Designing a minibinder for a lipocalin-like protein

How can a small helical protein cover a site where oily side chains and tyrosine rings lie among polar and charged groups? Burying nonpolar surface is generally favorable, but a polar group stripped of water needs a new partner. Here the site belongs to the lipocalin-like domain-containing protein of Avrilella dinanensis, and the binder has 64 residues. All structures and outcomes below come from prediction, and none was measured.

Target sequence: MKKIFWLLMLTPLVWSCSSDDDNNSDKSELIDTKWSPEKVVPVLPFIGENEDYAQYYPHQSGCDKDYLFFLDQGEMKTYVHEPNCEVTEQVQSWEESGSTITVEYMGYNITGEVSSSTGNQMIIESDISEYAELINIYYPGIPIPEGSKMKLYLNKLNN

Starting binder sequence: NLSQKEIIQILAGSFLLIIFYGEKLQKALEKAKNPSLKDMHQFLKDIEKEGFKAALEKFEKRVQ

This is the structural model for those sequences.
Amino acid sequence: MKKIFWLLMLTPLVWSCSSDDDNNSDKSELIDTKWSPEKVVPVLPFIGENEDYAQYYPHQSGCDKDYLFFLDQGEMKTYVHEPNCEVTEQVQSWEESGSTITVEYMGYNITGEVSSSTGNQMIIESDISEYAELINIYYPGIPIPEGSKMKLYLNKLNN
Amino acid sequence: NLSQKEIIQILAGSFLLIIFYGEKLQKALEKAKNPSLKDMHQFLKDIEKEGFKAALEKFEKRVQ
Repeated sequence: MKKIFWLLMLTPLVWSCSSDDDNNSDKSELIDTKWSPEKVVPVLPFIGENEDYAQYYPHQSGCDKDYLFFLDQGEMKTYVHEPNCEVTEQVQSWEESGSTITVEYMGYNITGEVSSSTGNQMIIESDISEYAELINIYYPGIPIPEGSKMKLYLNKLNN
Repeated sequence: NLSQKEIIQILAGSFLLIIFYGEKLQKALEKAKNPSLKDMHQFLKDIEKEGFKAALEKFEKRVQ
């Protein structure tokens, strides 16, 4: 069975299924794009975004920037530079539904909402409490402020 | 023992570390014997100042 046969079967479904037009454009825009982390800024209940608490991504001095690389078939890679500027990578699965991005990490799902997307910047907002189990693996008993969110600031890299 | 600001900084910094360094961080924590939140906060500071590898060496010495 070829993927071309699958395309022929989908043609009538696509015209009858309006969700493809609504849902697929954002997914295809991320595939083959590279995004470098700038910072994470907490969003506190009743106060909002607080830059005083921001944590900037520690790119390796003297090297190119670290980045996320969104790939086809639900694969995402992270590229990290070592002090000698050699690159190591990690592989995760990802999916997109509307403006929601989900990355599977160590058997846990981390879900974020794309709250801003320009040609050069993407901001993804996550509720910290949604992945409290993952956080507690690294930081057992850390108090997680209810209603707290984190904004991940990503800058697009040129290919 | 830690202030609200320090806790929030740990949460924000760990979000970045989990995404980009998760496997390396997990391996480091498996070797560590019950690191405190202060040890983790210092680790984040050291990462920012010196990078992950140098910070990890200091962290491992601190927590044995």

Each mutant is made from the running best, initially this binder, and compared with it.

1. Is predicted binding lower or higher after changing isoleucine 18 to arginine? Lower. In the binder's first helix, Ile18 rests against target Tyr105, Leu134 and Tyr138, whereas arginine meets Ile110 and Tyr131. These largely nonpolar surroundings probably accommodate a charge poorly. The starting design remains the running best.

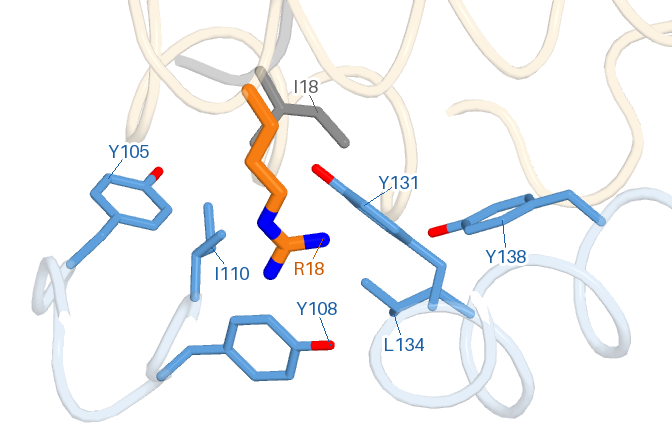
Isoleucine 18 to arginine, with the old side chain gray, the new one orange and target residues, including Tyr105, Ile110 and Tyr131, blue. In every panel, a dashed line is a polar contact in that particular model; a bond that most other predictions lack is treated as absent in the text.

2. Is modelled binding gained or reduced by changing glutamate 23 to aspartate? Neither; it is about the same, and the change is not kept. Both residues hydrogen-bond to target Gln90 through their backbone, which may be why shortening this first-helix side chain matters little.

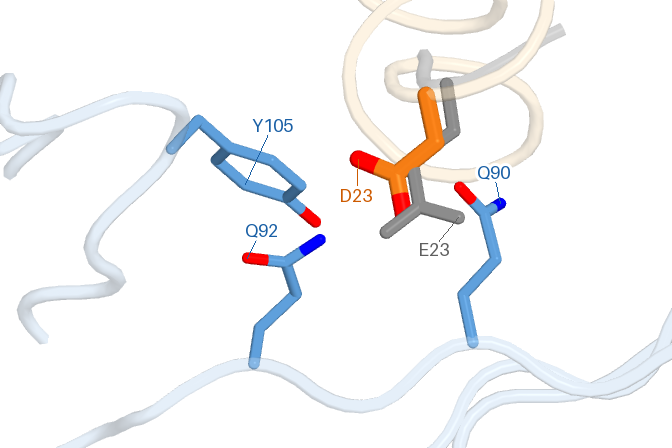
Glutamate 23 to aspartate, with target Gln90, Gln92 and Tyr105.

3. True or false: changing leucine 16 to phenylalanine strengthens predicted binding? False; it weakens, so leucine stays. The ring retains this first-helix position's contacts with target Val40 and Tyr57 and adds Pro37, Lys39 and Leu152. However, binder Phe20 loses target Asp66, and binder Tyr21 loses target Tyr57, suggesting that the extra bulk unsettles its neighbors.

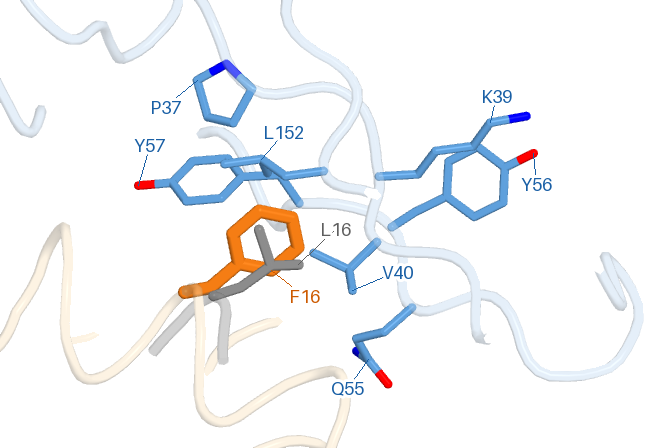
Leucine 16 to phenylalanine, with target Pro37, Lys39, Val40, Tyr57 and Leu152.

4. If lysine 53 changes to tryptophan, is the modelled complex more or less stable? Far more stable. In the third helix, lysine lies against target Pro83. Tryptophan keeps that contact, adds target Glu82 and hydrogen-bonds to the backbone of target His81. Its broad ring and NH donor seem to outweigh the loss of a salt bridge between binder Lys24 and target Glu82. This mutant becomes the running best.

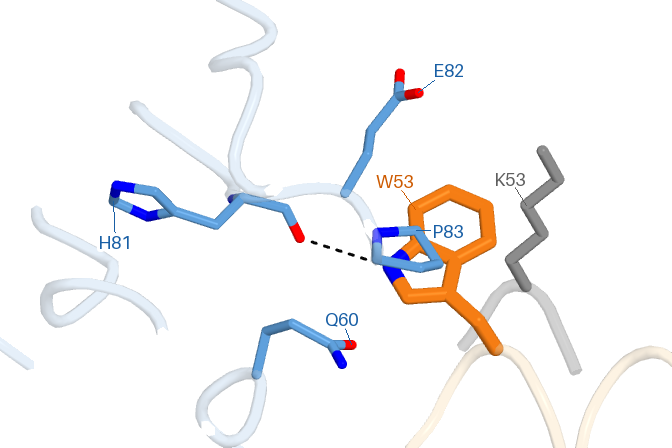
Lysine 53 to tryptophan, with target His81, Glu82 and Pro83.

5. For predicted binding, is isoleucine 18 to serine with phenylalanine 20 to methionine an upgrade or a downgrade? A downgrade, so neither is kept. Serine retains target Tyr105 but gives up Leu134 and Tyr138. Methionine occupies the same target pocket as phenylalanine, including Tyr57, Leu68 and Val80, and its backbone hydrogen-bonds to target Thr78. Lost nonpolar contact at position 18 is a plausible cause, though the two effects cannot be separated.

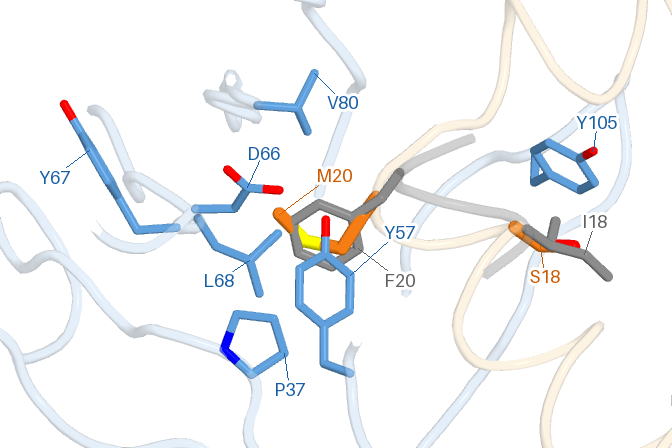
Isoleucine 18 to serine and phenylalanine 20 to methionine, with target Tyr57, Leu68, Val80 and Tyr105.

6. What are isoleucine 7 to lysine and phenylalanine 52 to methionine likely to do to binding? They are predicted to diminish it greatly, and both are dropped. Early in the first helix, Ile7 sits against target Ile142 and Pro143, which lysine only grazes. In the third helix, either residue at position 52 merely brushes target Pro58. Suspicion therefore falls on the charge beside a nonpolar loop, although that change is not tested alone.

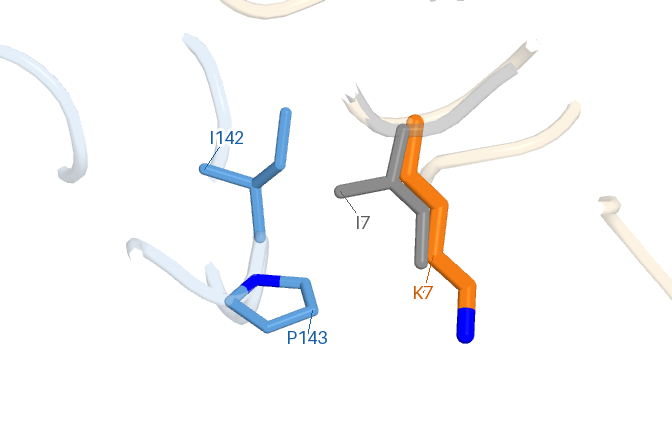
Isoleucine 7 to lysine, with target Ile142 and Pro143.

7. Is computed binding lower or higher after changing lysine 5 to alanine and glycine 22 to serine? Higher. Both lie in the first helix. Alanine keeps lysine's contact with target Tyr53 and adds Leu44. Where glycine's backbone bonds to target Tyr138, serine instead touches and hydrogen-bonds to target Tyr105. Binder Gln4, Ile7 and Ile8 also reach target Pro145, suggesting that the start of the helix settles differently. Both changes enter the running best.

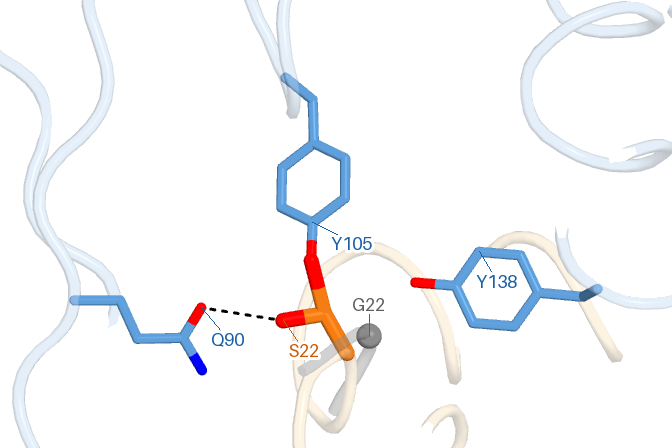
Glycine 22 to serine, with target Gln90, Tyr105 and Tyr138.

8. Is predicted binding gained or reduced by returning alanine 5 to lysine? Sharply reduced, so alanine stays. Lysine touches target Tyr53 but not Leu44, and the new contacts with target Pro145 disappear. Because binder Ser22 remains, this mutant shows that alanine matters in its own right, perhaps because a small, uncharged side chain lets the helix seat better.

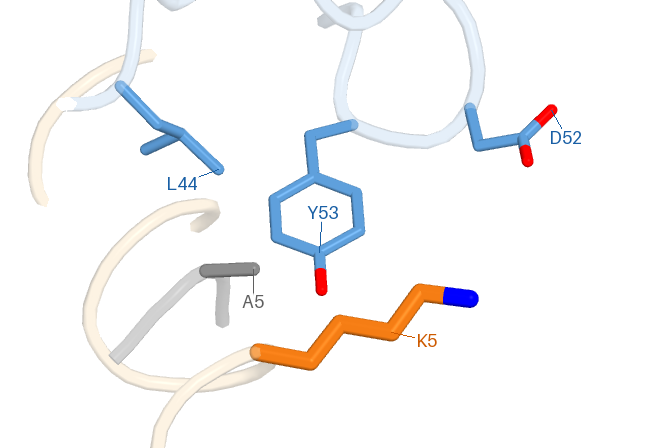
Alanine 5 to lysine, with target Leu44, Asp52 and Tyr53.

9. True or false: changing serine 14 to isoleucine strengthens modelled binding? True; it improves. Midway along the first helix, serine has no consistent partner, while isoleucine lightly touches target Tyr139 and Ile142. Binder Leu37 also gains target Pro143. Isoleucine may extend the nonpolar face toward this loop, though such light contacts explain the gain only partly. The change is carried forward.

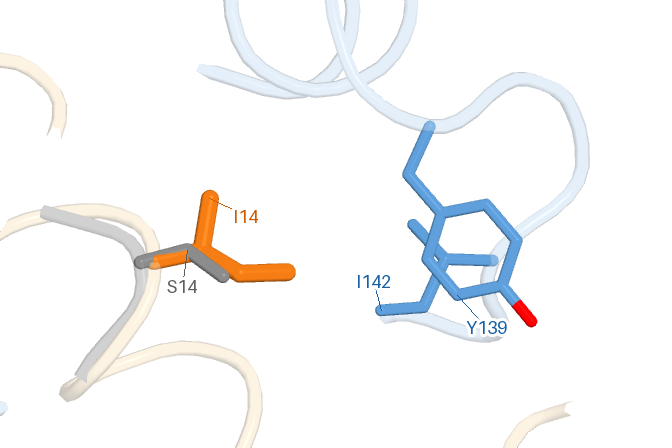
Serine 14 to isoleucine, with target Tyr139 and Ile142.

10. If leucine 16 changes to isoleucine, is the computed complex more or less stable? About equally stable, and leucine is retained. Isoleucine preserves the contacts with target Val40 and Tyr57 and adds Leu152. This position appears to accept a differently branched chain of the same size more readily than phenylalanine's larger ring.

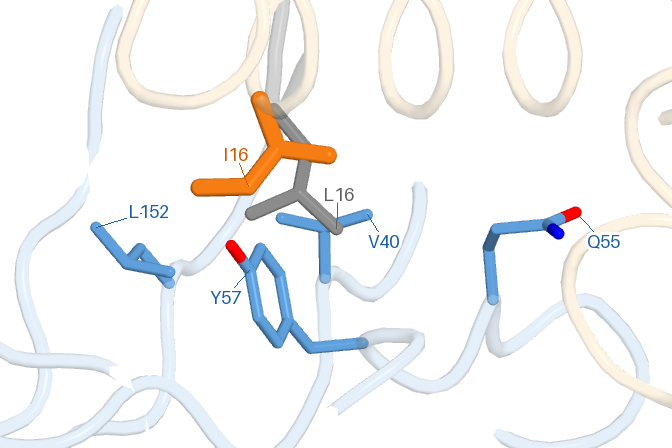
Leucine 16 to isoleucine, with target Val40, Tyr57 and Leu152.

11. For expected binding, is tyrosine 21 to isoleucine an upgrade or a downgrade? A downgrade, so tyrosine stays. Either first-helix residue touches target Val80, but with isoleucine, binder Phe20 loses that same partner and binder Glu48 loses its hydrogen bond to the backbone of target Tyr56. The ring may help position other parts of the interface.

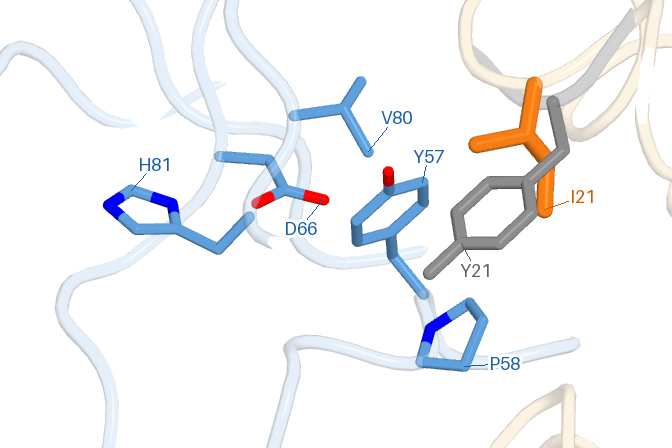
Tyrosine 21 to isoleucine, with target Tyr57, Pro58 and Val80.

12. What is glutamate 48 to isoleucine likely to do to binding? It is predicted to diminish it severely, and the running best stands. From the second helix, glutamate lies against target Tyr56 and hydrogen-bonds to its backbone. Isoleucine's side chain cannot make that bond and meets target Gln55 instead, while binder Leu44 loses its backbone bond to that glutamine. These polar links probably anchor the helix.

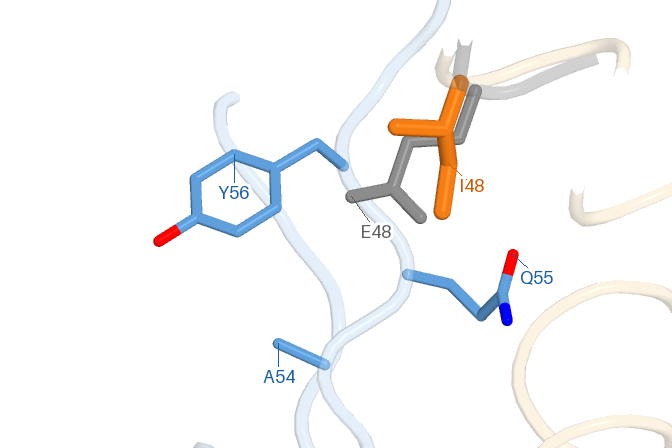
Glutamate 48 to isoleucine, with target Ala54, Gln55 and Tyr56.

13. Is predicted binding lower or higher after changing glutamine 9 to glutamate and lysine 24 to glutamate? Much lower, and both first-helix changes are discarded. Binder Glu9 still touches target Tyr53 but, lacking glutamine's amide donor, loses the hydrogen bond to its backbone. Binder Lys24 has regained its salt bridge to target Glu82 in the running best, whereas Glu24 finds no lasting partner and may be repelled. Either loss could contribute.

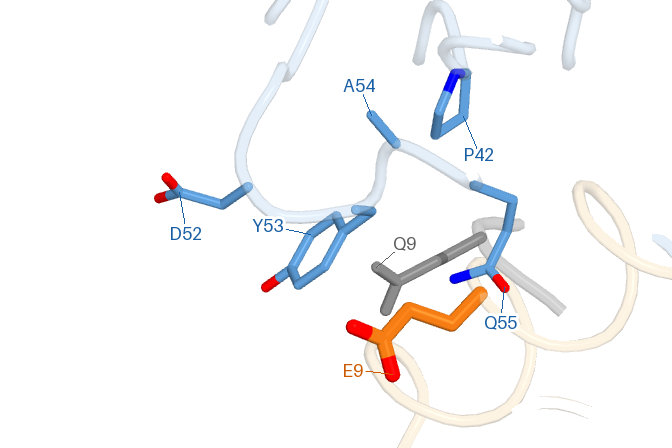
Glutamine 9 to glutamate, with target Asp52, Tyr53 and Gln55.

14. Is computed binding gained or reduced by changing leucine 29 to tyrosine? Greatly reduced, so leucine remains. Late in the first helix, both residues lean on target Tyr138, and tyrosine adds a hydrogen bond to its backbone. Yet distant binder Gln4 and Ile7 lose target Pro145. Accommodating the larger ring may shift the whole binder, costing more than the bond provides.

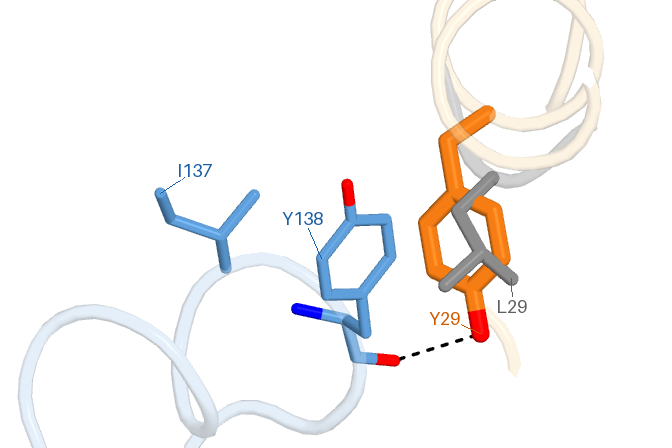
Leucine 29 to tyrosine, with target Ile137 and Tyr138 and the old binder superimposed on the new pose.

15. True or false: isoleucine 19 to leucine with leucine 44 to threonine strengthens predicted binding? False; it weakens, and neither is kept. First-helix position 19 makes only glancing contacts, exchanging target Leu68 for Gln90 and Ile110. In the second helix, Leu44's backbone bond to target Gln55 gives way to a faint touch. Threonine's lower helix propensity could contribute, but neither change is isolated.

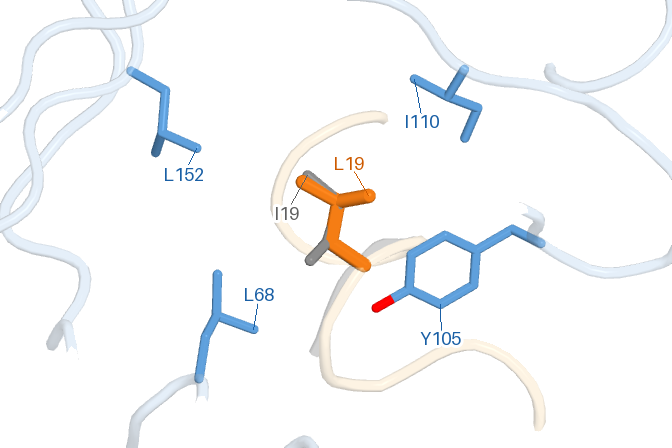
Isoleucine 19 to leucine, with target Leu68, Ile110 and Leu152.

16. If glycine 13 changes to alanine and leucine 37 to isoleucine, is the modelled complex more or less stable? Far less stable, so both are dropped. In the first helix, alanine presses against target Gln55, which glycine only skims. In the second, isoleucine still touches target Tyr139 but loses leucine's backbone bond to it, along with contacts to target Ile142 and Pro143. Crowding at position 13, altered branching at 37, or both may displace the binder.

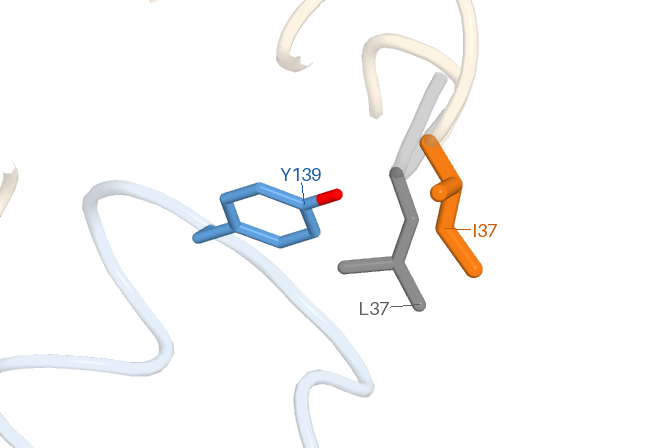
Leucine 37 to isoleucine, with target Tyr139 and the old binder superimposed on the new pose.

17. For predicted binding, is isoleucine 47 to lysine with glutamate 48 to valine an upgrade or a downgrade? A large downgrade, leaving the running best unchanged. Lysine loses isoleucine's contact with target Pro58. Valine gives up glutamate's hold on target Tyr56 and scarcely reaches Gln55. This echoes the earlier replacement of binder Glu48, although lysine's share is unknown.

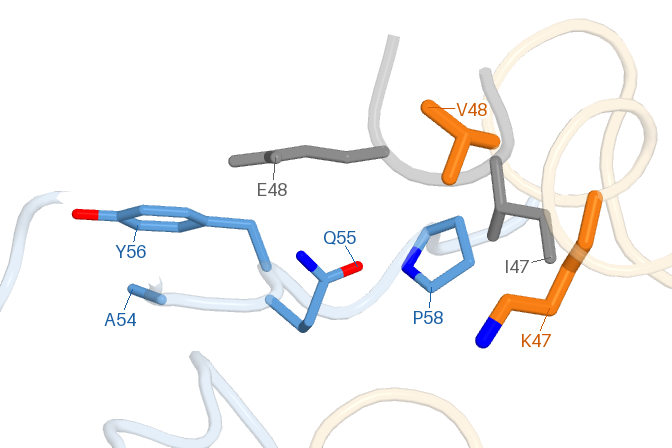
Isoleucine 47 to lysine and glutamate 48 to valine, with target Gln55, Tyr56 and Pro58.

The overall best is mutant 9, which combines lysine 5 to alanine, serine 14 to isoleucine, glycine 22 to serine and lysine 53 to tryptophan. It is predicted to bind far better than the starting design, and its interface is modelled with confidence.

Final binder sequence: NLSQAEIIQILAGIFLLIIFYSEKLQKALEKAKNPSLKDMHQFLKDIEKEGFWAALEKFEKRVQ

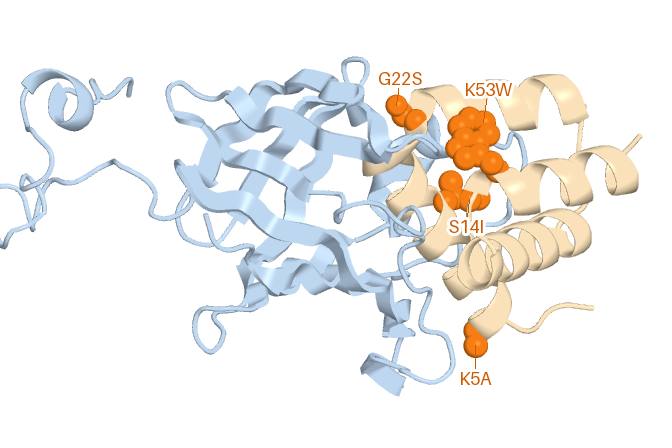
The final complex, with the target pale blue, the binder pale orange and side chains that differ from the start as orange spheres.

Against this target, the predictions favor a largely nonpolar face on the binder's first helix. Binder Ile8, Leu11, Ala12, Phe15 and Phe20 supply much of the contact, though none is tested alone. Around them, the preferred binder residues are a small alanine at 5, isoleucine at 14 and 18, leucine or isoleucine at 16, tyrosine at 21 and leucine at 29. On the other helices, the predictions favor side chains that hydrogen-bond to the target's backbone: glutamate at 48, beside target Tyr56, and tryptophan at 53, although its more lasting contact is with target Pro83.

Paired changes suggest, less certainly, preserving binder Ile7 and Leu37 against the target loop around Pro143, Gln9 as a hydrogen-bond donor and Lys24 opposite target Glu82. The predictions disfavor lysine at binder position 5, arginine at 18, aromatic bulk at 16 or 29, and a nonpolar residue at 48. They also argue against gaining a local contact at the expense of the fit elsewhere.